Nanobody design against the DL-methionine transporter ATP-binding subunit

The target is the ATP-binding subunit of a DL-methionine transporter from Gammaproteobacteria, or possibly one domain of it. The site spans a short helix near the N-terminus, several strands, a loop and the C-terminal end of the chain.

Target sequence: MDLSIPEDYQVRLQPTRVAGSYPLVRLEFTGATVDAPLMTQIARKYNIDVSILSSDLDYAGGVKFGMMVAEIFGNADDDEAAIRYLRENNVKVEVLGYVL

Starting nanobody (VHH): QVQLVETGGGLVQPGGSLKLSCAASGSISSFFRMGWYRQAPGKQRELVATMNNDGTIYSEDSVKGRFTISRDNAKNTVYLQMNSLKPEDTAVYYCNAVRRGIYYESYWGQGTQVTVSS

Co-folded model of the target and the binder:
């Protein structure tokens, strides 16, 4: 089940990264996702902020699973590194676009 | 609740100039980003130009070199200077402001009509 994106965000969403925009990402946490505090890790490792628009997460049997839609606030290199780190830790990451 | 009011629209001949203003009911220094969008009849609303609070500016290629976004924090106003206007610039122009807080909030004005025709 996909989390909806508010209409306001859809109007401001650009297909490519333009000056002053930030990636809007859909994250999926699964049973394969590494059990670690990934969101705080990327903030510390890559000097980025994260704003969570919506989430539908559950925690059962020591495993976090579900979906999150978030905006990542860093420079282009840091944002890309943070996304790569999440993928390396088995978070499914889809870049929905770049929000102005 | 923030209110944005656009002014400065009107009828202008091709090649003319127009300056739009967007007055905010609160301090614009609290907004992370302000910008201008436009919507022509039968089309989707599209980005024109934005300015972040750090001064970063983006303008669409179709208006680059002709339109300039600026702000005056003392007047709580953001501007769009439009030069070398073309008929394809005809649209309703909307001001947008984004505030960073506990979560992001976005505000839109009611729009101001710009018509470029001879």
């Amino acid at each position: 089940m996909d989390l909806s994106i508010p209409e306001d965000y859809q109007v401001r969403l650009q297909p490519t990264r333009v000056a002053g925009s930030y990636p809007l990402v859909r994250l999926e946490f699964t049973g394969a996702t590494v059990d670690a505090p990934l969101m705080t890790q990327i903030a510390r490792k890559y000097n980025i902020d994260v704003s969570i628009l919506s989430s539908d997460l559950d925690y059962a049997g020591g495993v976090k699973f579900g979906m999150m839609v978030a905006e990542i606030f860093g420079n282009a290199d840091d944002d890309e590194a943070a996304i790569r780190y999440l993928r390396e830790n088995n978070v499914k990451v889809e870049v929905l676009g770049y929000v102005l | 609740q923030v209110q944005l009011v656009e002014t400065g629209g009107g009828l202008v001949q091709p090649g003319g100039s127009l300056k739009l203003s967007c007055a905010a009911s609160g301090s614009i220094s609290s907004f992370f980003r302000m910008g201008w969008y436009r919507q022509a009849p039968g089309k989707q609303r599209e980005l024109v130009a934005t300015m972040n609070n750090d001064g970063t500016i983006y303008s669409e290629d179709s208006v680059k070199g002709r339109f300039t976004i600026s702000r005056d924090n003392a007047k709580n106003t953001v501007y769009l200077q439009m030069n070398s206007l073309k008929p394809e610039d005809t649209a309703v122009y909307y001001c947008n402001a984004v505030r960073r807080g506990i979560y992001y909030e976005s505000y839109w004005g009611q729009g101001t009509q710009v018509t470029v025709s001879s």

Every structure here is computed, and each verdict rests on a predicted interface score, with no affinity measured. Residues are numbered sequentially along each chain, without an antibody numbering scheme. Each design makes one replacement in the running best, which at first is the starting nanobody.

Design 1. N52D changes a CDR2 asparagine that hydrogen-bonds to the backbone of target G20. The design underperforms in silico and is dropped. It has no reliable modelled pose. Aspartate is similar in shape but charged and unable to donate a hydrogen bond, so the target backbone may need a donor here.

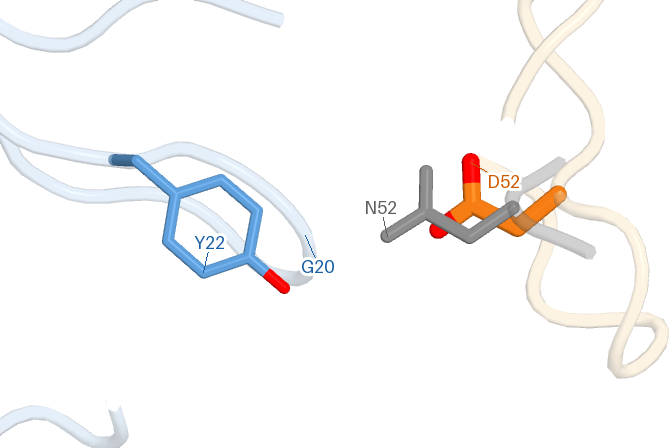
N52D beside target G20 and Y22, with the old side chain gray, the new one orange and target residues blue. Each close-up shows one of several predicted models, with close polar atoms joined by dashes; some don't hold up in repeat predictions, and the text doesn't count them.

Design 2. R33Y replaces a CDR1 arginine that hydrogen-bonds to the backbone of target G20 and L100 and rests against L100, close to the like charge of target R12. Predicted binding is reduced, so arginine stays. The variant cannot be placed with confidence. Losing the hydrogen bonds probably costs more than relieving the repulsion gains.

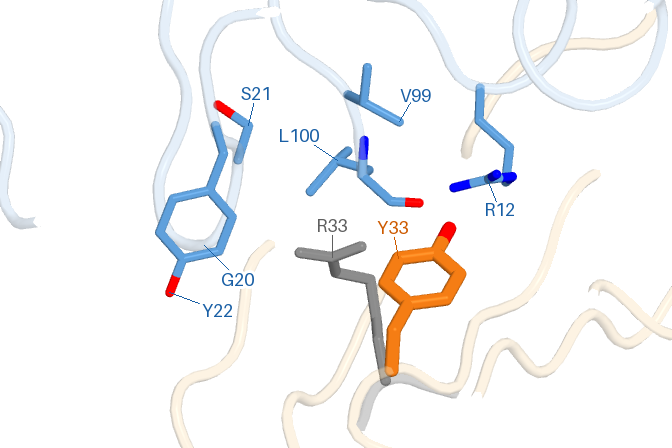
R33Y overlaid on the earlier pose, near target R12, G20 and L100.

Design 3. T56Y alters a CDR2 threonine lying against target A19. It is inferior by the score and is discarded. No dependable contacts emerge, though a large ring may simply fit poorly beside this loop.

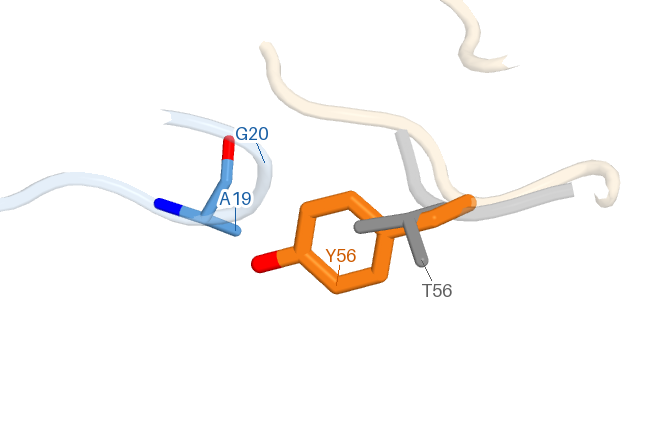
T56Y overlaid on the earlier pose, with target A19 and G20.

Design 4. Y58T replaces a CDR2 tyrosine that covers target V18 and A19. This design underperforms in silico, and tyrosine is retained. The pose is uncertain, but threonine is plausibly too short to reach the surface that the ring covers.

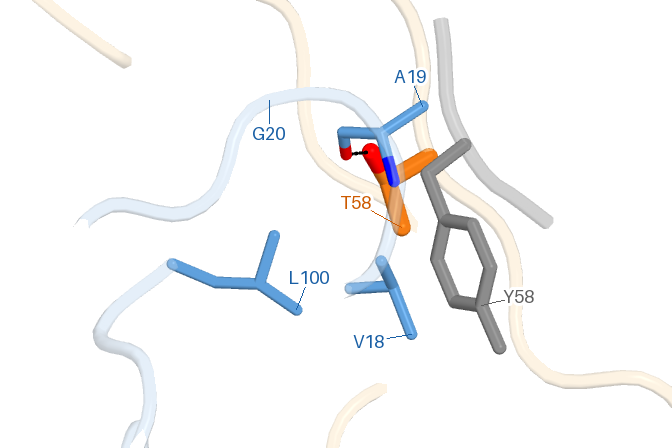
Y58T with target V18, A19, G20 and L100.

Design 5. N52R returns to the asparagine bonded to the backbone of target G20. Predicted binding is reduced, leaving the starting nanobody as the running best. No convincing pose is found. Arginine can donate hydrogen bonds, so this result and N52D together suggest that the position suits a short, neutral donor.

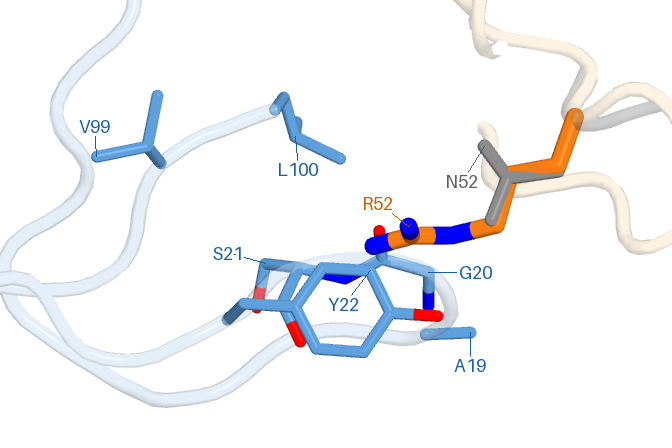
N52R overlaid on the earlier pose, near target A19, G20 and Y22.

Design 6. V98N changes a CDR3 valine that leans on target R12. It outperforms the start in silico and becomes the running best. The asparagine hydrogen-bonds to R12, and the CDR3 backbone gains bonds from G101 to target S51 and from I102 to the backbone of target I52. Binder R33 trades its bonds to target G20 and L100 for a salt bridge with E71, while binder R45 leaves target V11. A small polar group likely suits the charged R12 better than valine and may help seat CDR3 along the target strand.

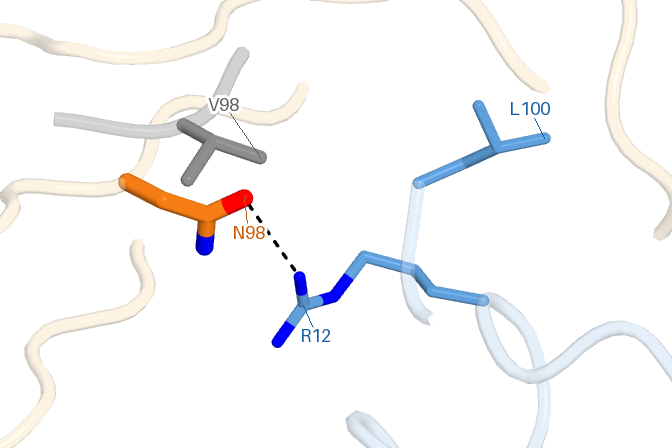
V98N with target R12 and L100.

Design 7. Y104A replaces a CDR3 tyrosine that, in the running best, touches target P6, Y9 and L53 and pairs backbone to backbone with I52. Predicted binding is improved, and the replacement is carried forward with V98N. Alanine keeps the backbone bond and the L53 contact. Binder R33 regains its bond to target G20 and loses the E71 bridge. The backbone pairing seems to matter more than the ring, whose removal may let the loop settle more easily.

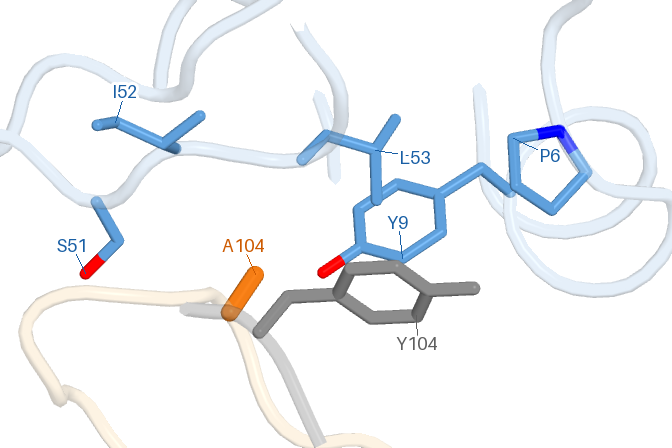
Y104A among target P6, Y9, I52 and L53.

Design 8. R33L exchanges the arginine that now bonds to the backbone of target G20 and V99 and contacts L100, still near R12. The design is far inferior by the score and is dropped. It yields no trustworthy pose. Leucine offers nonpolar surface but no side-chain hydrogen bonds, which suggests that packing alone is insufficient here.

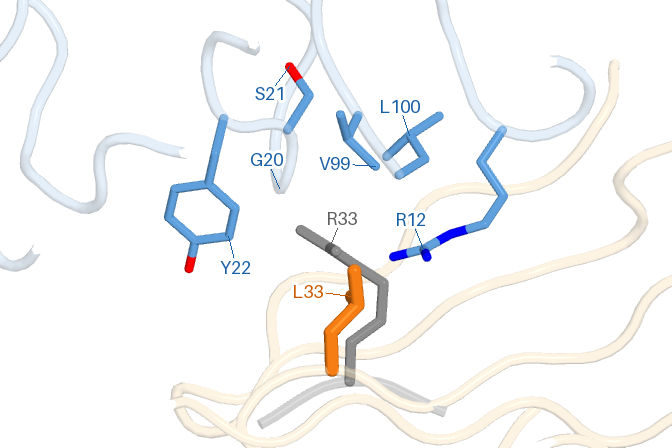
R33L near target R12, G20, V99 and L100.

Design 9. N98W puts tryptophan in place of the asparagine bonded to target R12. Predicted binding is sharply reduced, so N98 remains. The complex cannot be modelled confidently. The bulky ring probably sacrifices that bond and crowds CDR3.

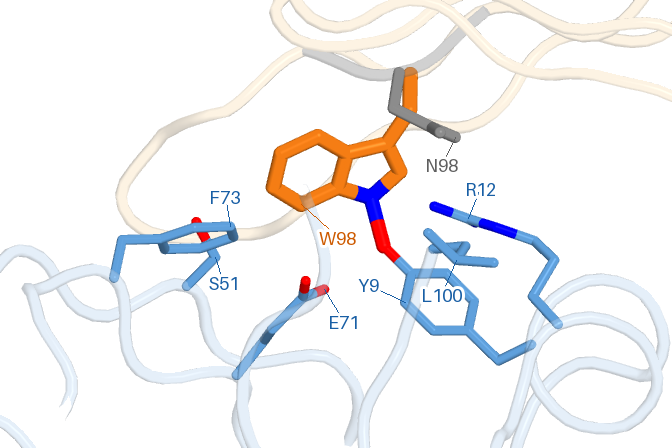
N98W among target Y9, R12, E71 and F73.

Design 10. I102V shortens a CDR3 residue whose backbone pairs with that of target I52. Predicted binding is essentially unchanged, and the running best keeps isoleucine. Valine makes the same bond, consistent with a position that works through its main chain.

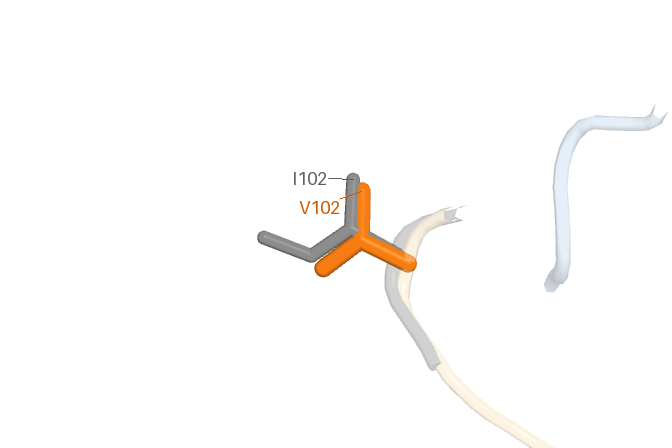
I102V, with no target residue close enough to be drawn.

Design 11. N96K replaces a CDR3 asparagine that only grazes target R12. It underperforms by a wide margin in silico and is discarded. There is no reliable pose to inspect. A longer, positive side chain may be repelled by R12 or may lack room at the base of the loop.

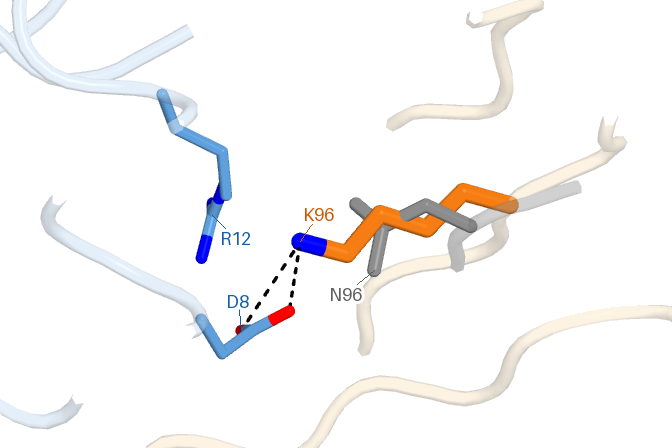
N96K with target D8 and R12.

Design 12. Y103Q changes a CDR3 tyrosine resting on target I52. The design is about level with the running best by the score, and tyrosine stays. Glutamine makes only glancing contact with I52, and binder A104 loses its backbone bond to that residue. The contacts do not explain why these losses cost so little.

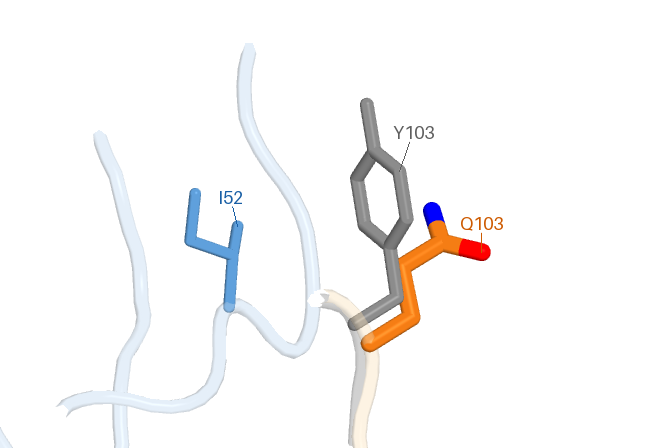
Y103Q beside target I52.

Design 13. T50K replaces a CDR2 threonine that just brushes target L100. Predicted binding is about the same, so the replacement is not kept. Lysine lies against L100 and bonds to the backbone of target G20, while binder R33 swaps its G20 bond for the E71 bridge. Binder Y37 loses a bond to the L100 backbone, and binder Y58 leaves target V18. The gains and losses may cancel.

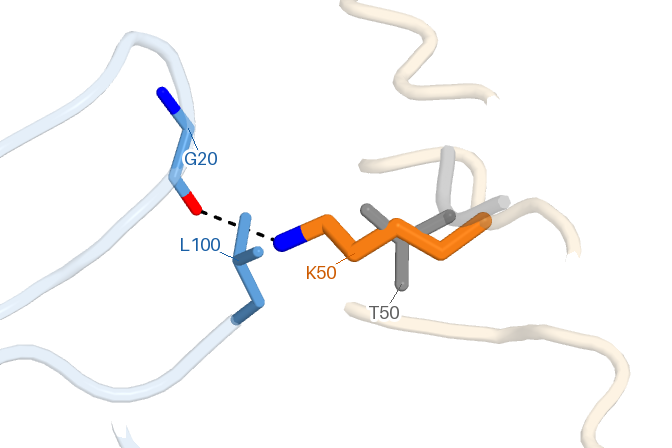
T50K with target G20 and L100.

Design 14. N98Y again replaces the asparagine that hydrogen-bonds to target R12. It is inferior by the score, and asparagine is retained. Tyrosine contacts target Y9, R12, E71 and F73 and hydrogen-bonds to E71, which also gains a salt bridge with binder R33. The bond to R12 is gone, however. Together with valine and tryptophan, this suggests that a compact polar partner for R12 is worth more than broad contact.

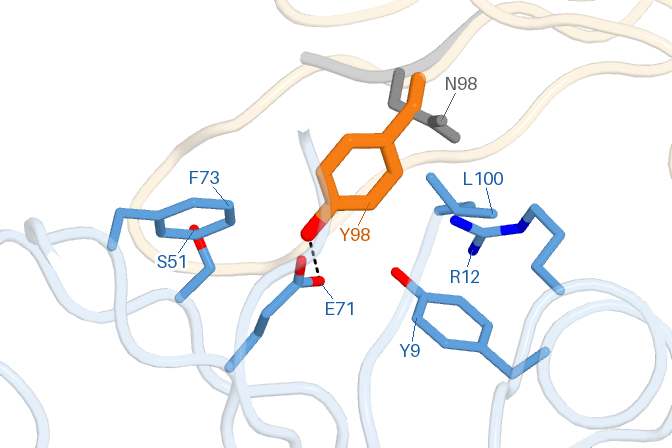
N98Y among target Y9, R12, E71 and F73.

Design 15. T50L puts leucine in place of the threonine at the edge of target L100. It outperforms the running best in silico and joins V98N and Y104A. Leucine fits against target R12 and L100. Binder R33 gains the E71 bridge, contact with V99 and a bond to the L100 backbone, while giving up G20. Binder Y37 loses its bond to L100, and binder T56 leaves target A19. Since lysine also reaches L100 without benefit, the gain plausibly comes from filling this space without adding positive charge near R12.

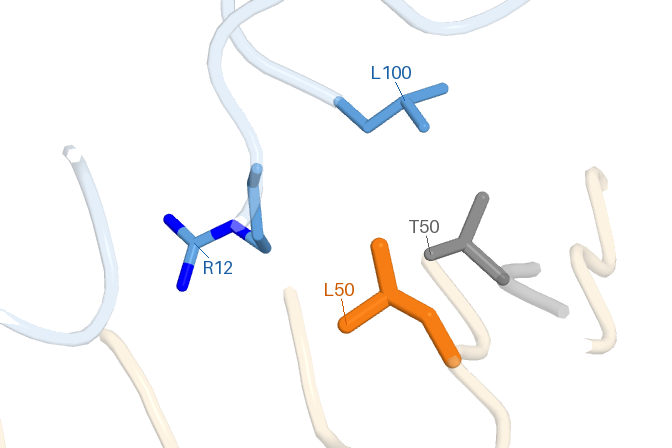
T50L with target R12 and L100.

Design 16. R33H replaces the arginine that, still near target R12, now bridges to E71 and both touches V99 and L100 and bonds to their backbone. Predicted binding is greatly reduced, and arginine stays. No credible pose results. Histidine is shorter and mostly neutral, so it probably cannot span these partners.

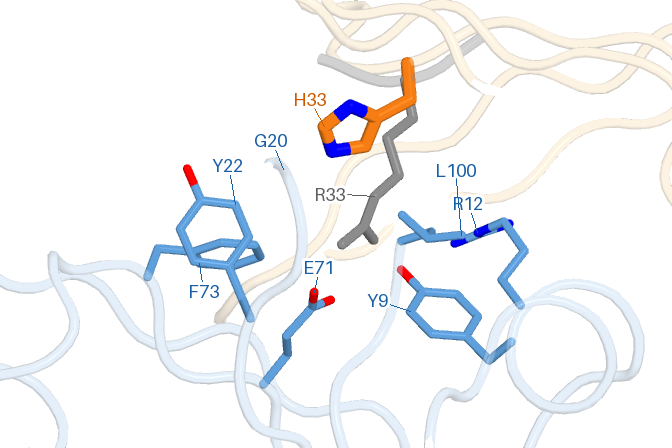
R33H overlaid on the earlier pose, near target R12, E71 and L100.

The overall best is design 15, carrying T50L, V98N and Y104A. It is far superior to the start by the score, although its predicted interface is only moderately confident.

Final nanobody: QVQLVETGGGLVQPGGSLKLSCAASGSISSFFRMGWYRQAPGKQRELVALMNNDGTIYSEDSVKGRFTISRDNAKNTVYLQMNSLKPEDTAVYYCNANRRGIYAESYWGQGTQVTVSS

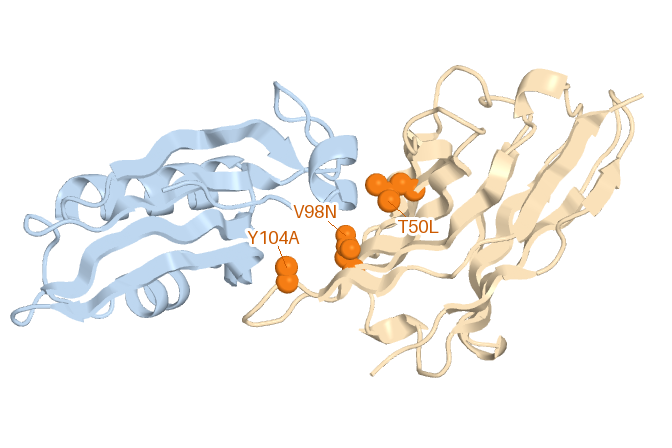
The final complex, with the target pale blue, the binder pale orange and the side chains changed by T50L, V98N and Y104A as orange spheres.

Around the target's C-terminal end, the predictions favor arginine at binder position 33, reaching target E71 and the backbone of V99 and L100. Tyrosine, leucine and histidine all fare worse, even though they remove a like charge near target R12. Nearby, the preferred binder residues are a nonpolar leucine at 50 against target R12 and L100, a neutral asparagine at 52 for the G20 backbone, and tyrosine over threonine at 58.

At the target helix, the predictions favor small polar side chains. In the final model, binder N98 hydrogen-bonds to target D8 and R12, and binder N96 and S106 also bond to D8. Along the target strand at S51 to L53, binder residues 101 to 104 work largely through their backbone: alanine is preferred to tyrosine at 104, while valine at 102 and glutamine at 103 are tolerated. The choices to avoid, by these predictions, are large rings at 56 and 98, either charge at 52, lysine at 96 and the loss of arginine at 33.